# Nanobody changes against a Cardiobacterium DUF2167 domain-containing protein

Target sequence: MTDIATLTPPKGWKILNRTEQQTFIREHLGDTSDIIAIALPNGGDGSVFAQLSYSPVGYVDDNIPIDPTRVRQGISEDLDILNQESGLSGKDAVRWKTFAPAPKYDQASRCVEYGVELSVSGDPALNLYKMCLVRNGALILTLVGTPEDGLELSHWVITPQNDLRYERFDPKSDRRAEGNLINLLLMNRFI

Starting nanobody, numbered sequentially along the chain: QVQLVETGGGLVQAGGSLRLSCAASGSTSSIWLNGWFRQAPGKEREFVATIIVKTGKTYYADSVKGRFTISRDNGKNMVYLQMHSLKPEDTAIYYCAAIRLRFGLPADSHWYWGQGTQVTVSS

All structures and outcomes were computed, and none was tested experimentally.

## Contacts across the CDRs

In step 1, L33Y, I52H and I99W reduced predicted engagement relative to the starting design, which remained the reference. Binder L33 and I52 had both rested against target L88, while I99 grazed L82 and S86. The variant could not be placed reliably, perhaps because the rings crowded this surface.

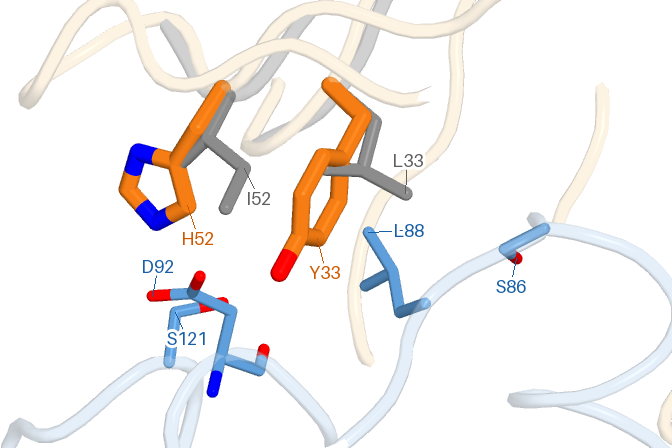
I52H and L33Y on the earlier pose near target L88, D92 and S121, with old side chains gray, new ones orange and target residues blue. Only one of the repeated predictions is pictured each time, with dashes for its possible hydrogen bonds; only those that persist from model to model count as bonds in the text.

In step 2, the W32Y, F103L, G104S and D108G variant's predicted engagement faded, and it was dropped. Binder W32 had covered target L82, L88, V94 and V120 and hydrogen-bonded to S121, a combination tyrosine might not reproduce. Removing the D108 charge near target D78 did not rescue the variant, whose pose was uncertain.

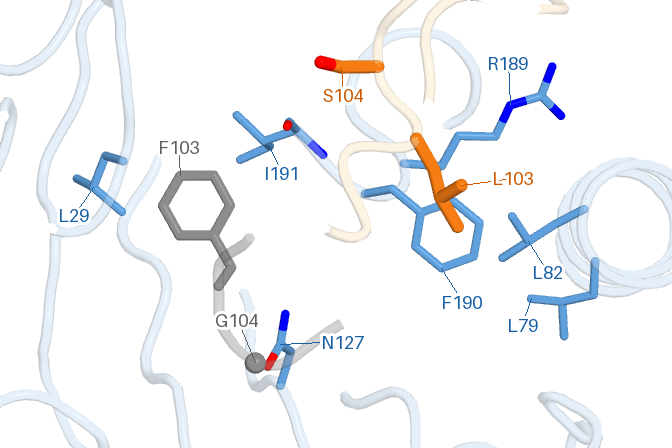
F103L and G104S on the earlier pose near target L29, L79 and N127.

With Y59Q and F103T in step 3, the modelled grip was worse, and neither was kept. Binder Y59 had lain across target G87 and L88 and hydrogen-bonded to D92, while F103 met L29, F49, Q51 and V144. With both rings gone, no dependable pose emerged.

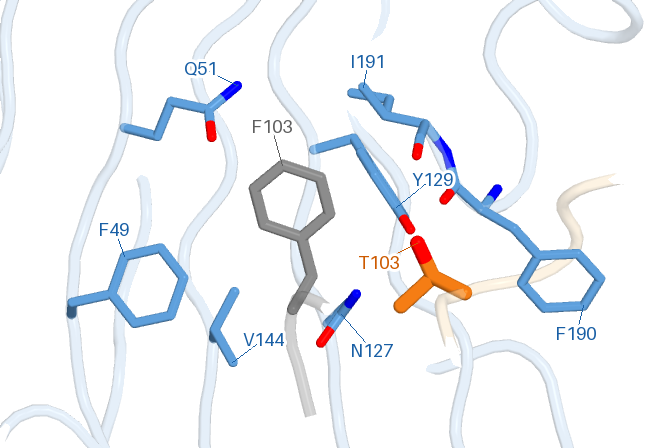
F103T on the earlier pose near target F49, Q51 and V144.

Step 4 evaluated Y59G, F103V, G104N and L105G, giving a looser predicted binder that was discarded. Besides removing the same rings, it stripped away the leucine contacting target L118 and N127. The lost nonpolar surface may explain its unresolved placement.

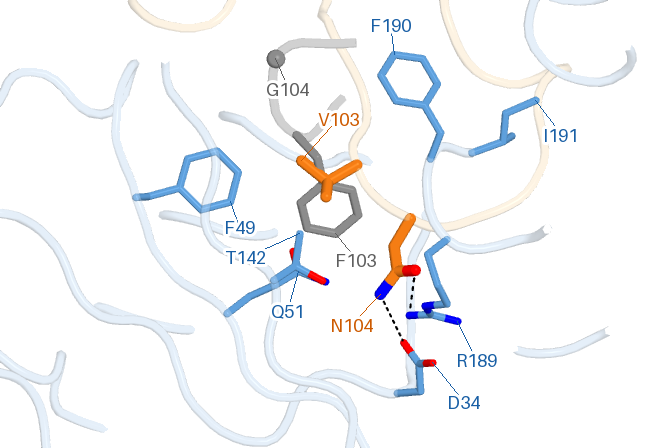
F103V and G104N near target F49, Q51 and T142.

Predicted affinity following K54S, K57S and P106F in step 5 was lower, so the reference stood. The lysines had formed salt bridges with target D123 and D92, which serine cannot make, and the proline had nestled against L82, V94 and V120. No trustworthy pose separated these effects.

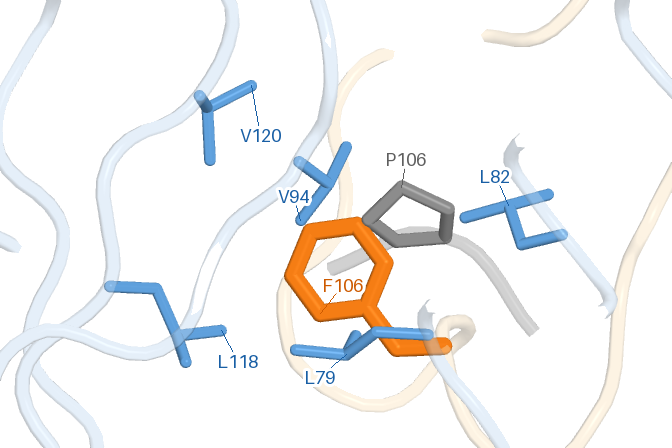
P106F near target L82, V94 and V120.

## CDR3 and its surroundings

In step 6, L105F and H110N left predicted engagement comparable to the reference and were not retained. Binder F105 only brushed target R189, whereas leucine had contacted L118 and N127; position 110 made no lasting contact either way. New contacts from binder Q1 to target R26 and binder R100 to target H28 may have compensated.

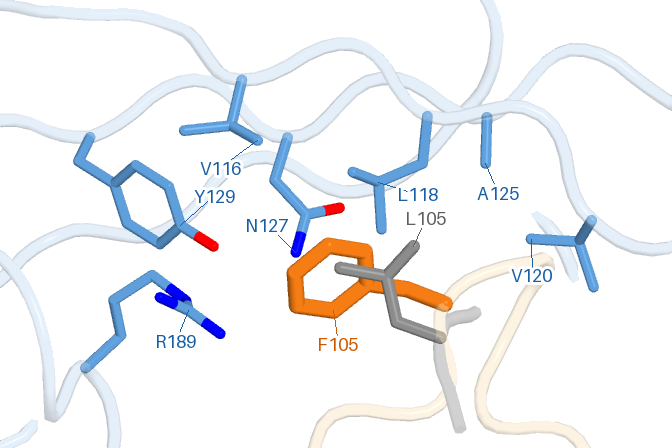
L105F near target L118, N127 and R189.

In step 7, the I52K, K57E, R102L and G104M variant's modelled engagement weakened, and it was set aside. Its pose was unreliable, but the changes put a charge where isoleucine had met target L88, and an acid where lysine had paired with target D92, plausibly causing repulsion.

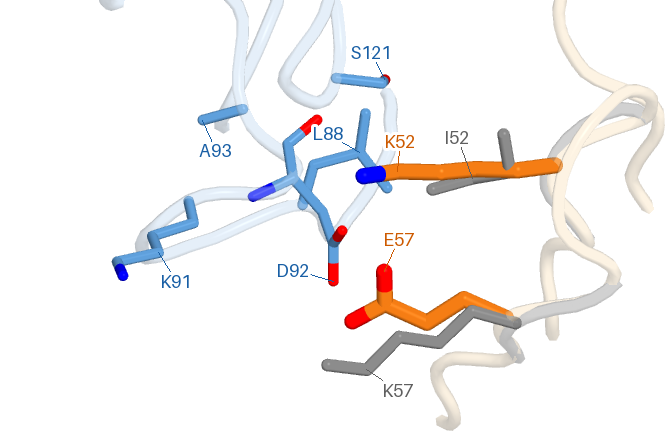
I52K and K57E on the earlier pose near target L88, D92 and S121.

With I99D, R100F, F103V and D108T in step 8, the predicted grip loosened, leaving the reference unchanged. Binder R100 had hydrogen-bonded to the backbone of target E27 and H28, which a phenyl ring cannot do, and D99 brought charge toward target L82. Without a credible pose, neither explanation could be checked.

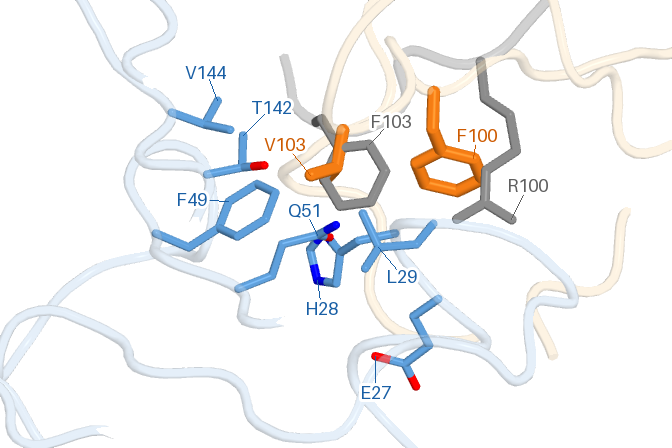
F103V and R100F near target E27, H28 and F49.

Step 9 evaluated L105F, H110S and W111F, yielding a tighter predicted binder that became the reference. Binder F111 lay against target L82 and E85 on a helix, where tryptophan had met S86. Binder S110 and F105 only skimmed target L82 and I191, respectively. Since L105F also appeared in step 6, the advantage probably involved position 110 or 111.

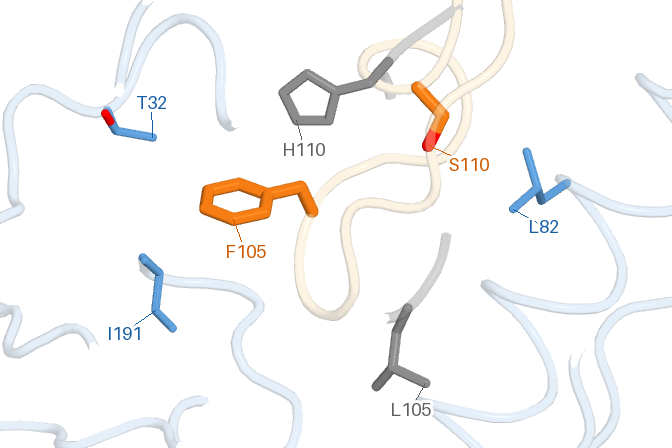
L105F and H110S near target T32, L82 and I191, with the old binder laid onto the new pose.

Predicted affinity following S110N and Y112Q in step 10 was essentially unchanged, and the pair was not adopted. Binder N110 contacted target L82 more fully, while position 112 traded light contact with L29 and G30 for light contact with R26. Binder F103 shifted from target L118 toward F49 and V144.

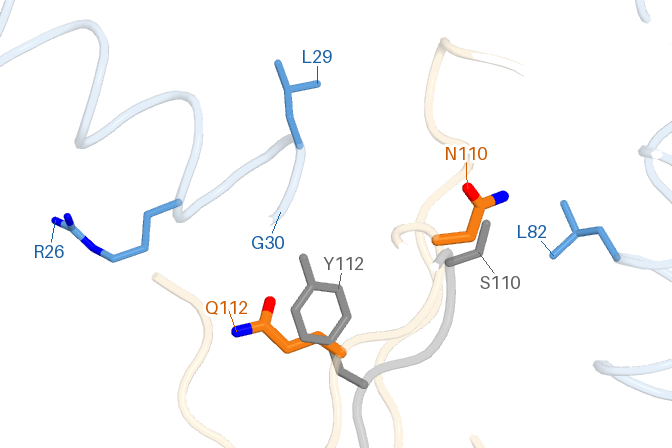
Y112Q and S110N near target R26, L29, G30 and L82.

In step 11, P106Y, S109N, S110N and Y112Q improved predicted engagement and were carried forward. Binder N110 again met target L82. Positions 106 and 109, both unengaged in the reference, now grazed target D78 and I191. Comparison with step 10 implicated P106Y or S109N, although such slight contacts hardly explained the gain.

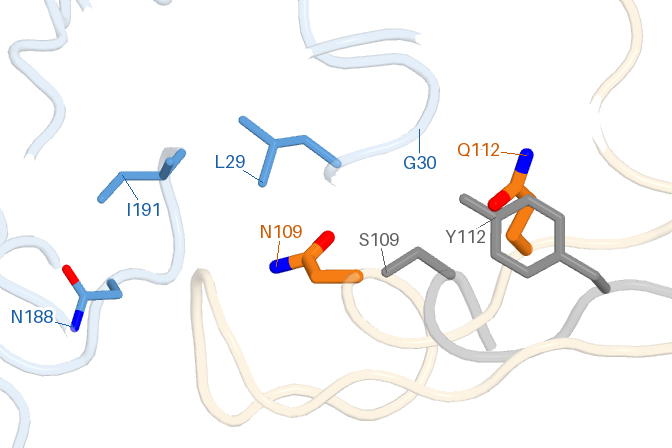
Y112Q and S109N near target L29, G30, N188 and I191.

## The surface around target D92 and S121

In step 12, the Y59E and Y106P variant's predicted engagement fell sharply, and it was rejected. No convincing pose remained. Glutamate replaced a hydrogen-bond donor to target D92 with a like charge, a plausible cause, though restoring proline also undid part of step 11.

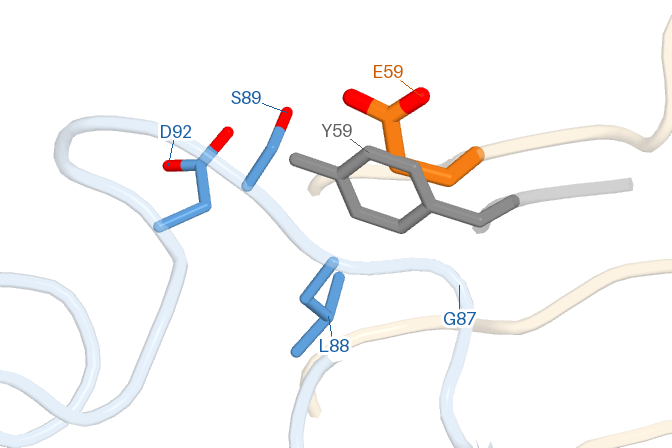
Y59E near target L88 and D92.

With W32I, K54Y and R102V in step 13, the modelled grip was far worse, and the reference held. The changes removed the tryptophan spanning the target's hydrophobic patch, the salt bridge to target D123 and the arginine lying against target L29. The complex was too uncertain to apportion the loss.

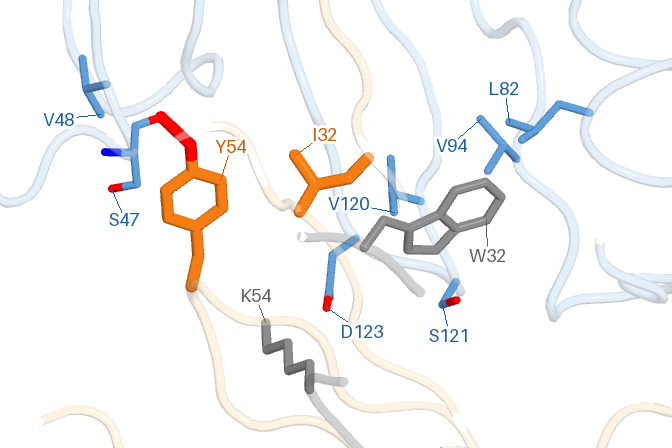
W32I and K54Y near target V94, V120, S121 and D123.

## The target's strands and adjoining helix

Step 14 evaluated R102G and F103T, and the resulting binder, predicted to be tighter, became the reference. Binder G102 gave up target L29 and formed a backbone hydrogen bond to N127. Position 103, by then only grazing target N188, settled against F49, Q51 and T142, with a backbone hydrogen bond to Y129. Binder F105 also reached target L118. Smaller residues apparently let CDR3 approach the strands; F103T had fared differently in step 3, with another partner change and an earlier loop.

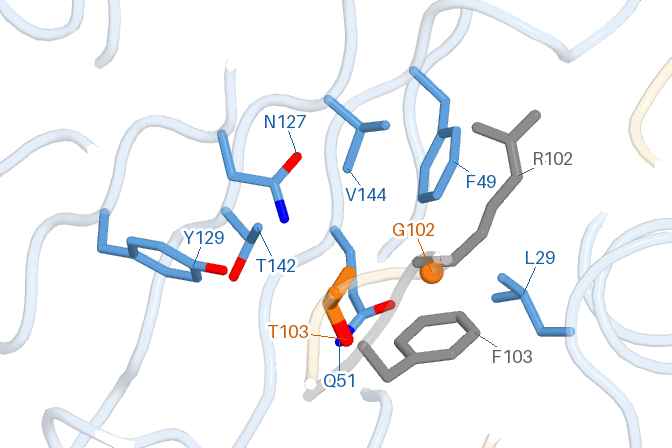
F103T and R102G near target F49, Q51, N127, Y129 and T142.

Predicted affinity following W32I, L33W and F111H in step 15 was lower, so none was kept. Binder W33 took over target L88, V94, V120 and the S121 hydrogen bond, while I32 retained only V120. Binder H111 hydrogen-bonded to target S86 but left L82 and E85. Neither position still covered target L82, which may explain the decline.

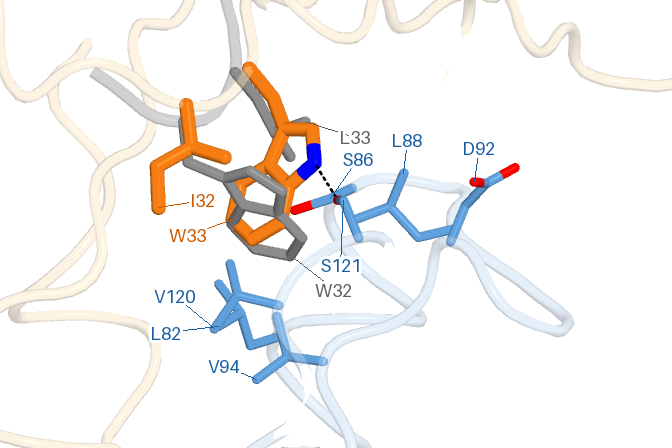
W32I and L33W near target L82, L88, V120 and S121.

In step 16, T103G, F105L and Q112Y reduced predicted engagement and were discarded. Binder G103 kept the backbone bond to target Y129 but lost F49, Q51 and T142. Binder L105 retained only target L79 from the ring's contacts with I75, L79, V116 and L118. New hydrogen bonds from binder Y112 to the target backbone at E27 to L29 apparently could not offset the lost packing.

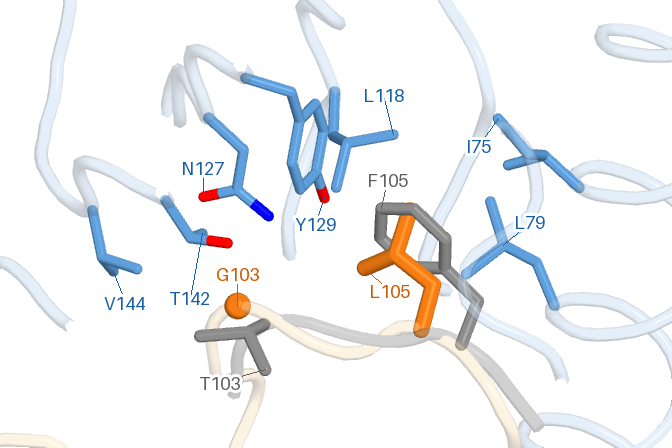
F105L and T103G near target I75, L79, L118 and T142.

## The rim of the interface

In step 17, the G26V and G104N variant's predicted engagement strengthened, and both changes were retained. Where the glycines had scarcely reached the target, V26 now leaned on target E27 and N104 on N188. Binder S29 gained a hydrogen bond to the target D45 backbone, and binder D108 no longer sat near the like-charged target E85. Any of these could have contributed.

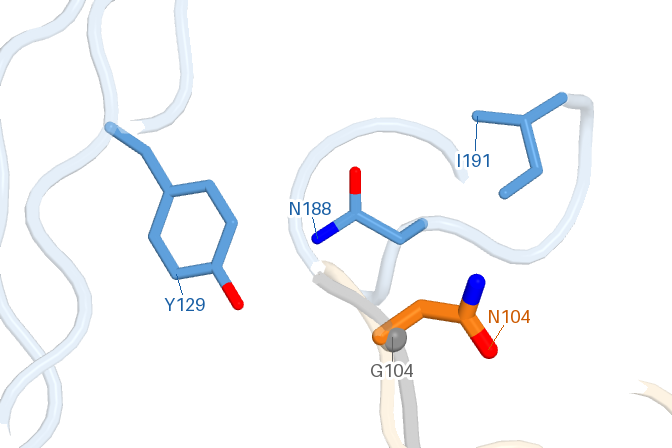
G104N near target Y129, N188 and I191.

With S29M, I52L and Y59Q in step 18, the predicted grip was worse, and the reference stayed. Binder M29 exchanged the hydrogen bond to target D45 for contact with H28. Binder Q59 preserved the hydrogen bond to target D92, but neither it nor L52 packed against that residue any longer. Binder K57 also neared target K91, a potential repulsion.

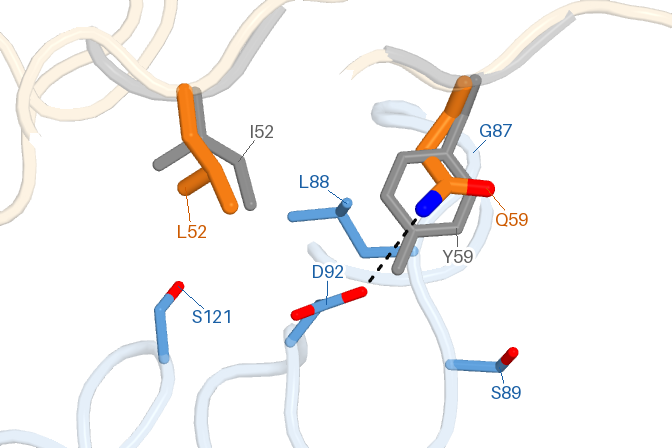
Y59Q and I52L near target L88, D92 and S121.

## The complete interface

The best design came from step 17 and combined the changes of steps 9, 11, 14 and 17. It was predicted to bind far better than the starting design, with moderate confidence in its interface.

Final sequence: QVQLVETGGGLVQAGGSLRLSCAASVSTSSIWLNGWFRQAPGKEREFVATIIVKTGKTYYADSVKGRFTISRDNGKNMVYLQMHSLKPEDTAIYYCAAIRLGTNFYADNNFQWGQGTQVTVSS

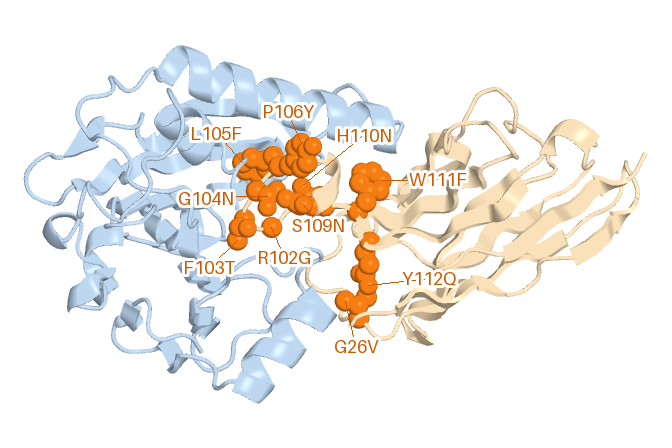
The final complex, with the target pale blue, the binder pale orange and side chains differing from the start as orange spheres.

The predictions favored a large aromatic at binder position 32, covering target L82, L88, V94 and V120 and hydrogen-bonding to S121, with L33 and L101 alongside. In CDR2 they favored lysines at 54 and 57 opposite target D123 and D92, together with I52 and the hydrogen-bonding ring of Y59. In CDR3 they favored glycine and threonine at 102 and 103 against the target's strands, and phenylalanines at 105 and 111 against the helix carrying target I75, L79 and L82. Modest side chains at binder 26 and 104 extended the rim.

Because changes came in groups, these preferences remained inferences. The predictions argued against acids facing target D92, shrinking W32, and trading established hydrophobic packing for hydrogen bonds at the edge.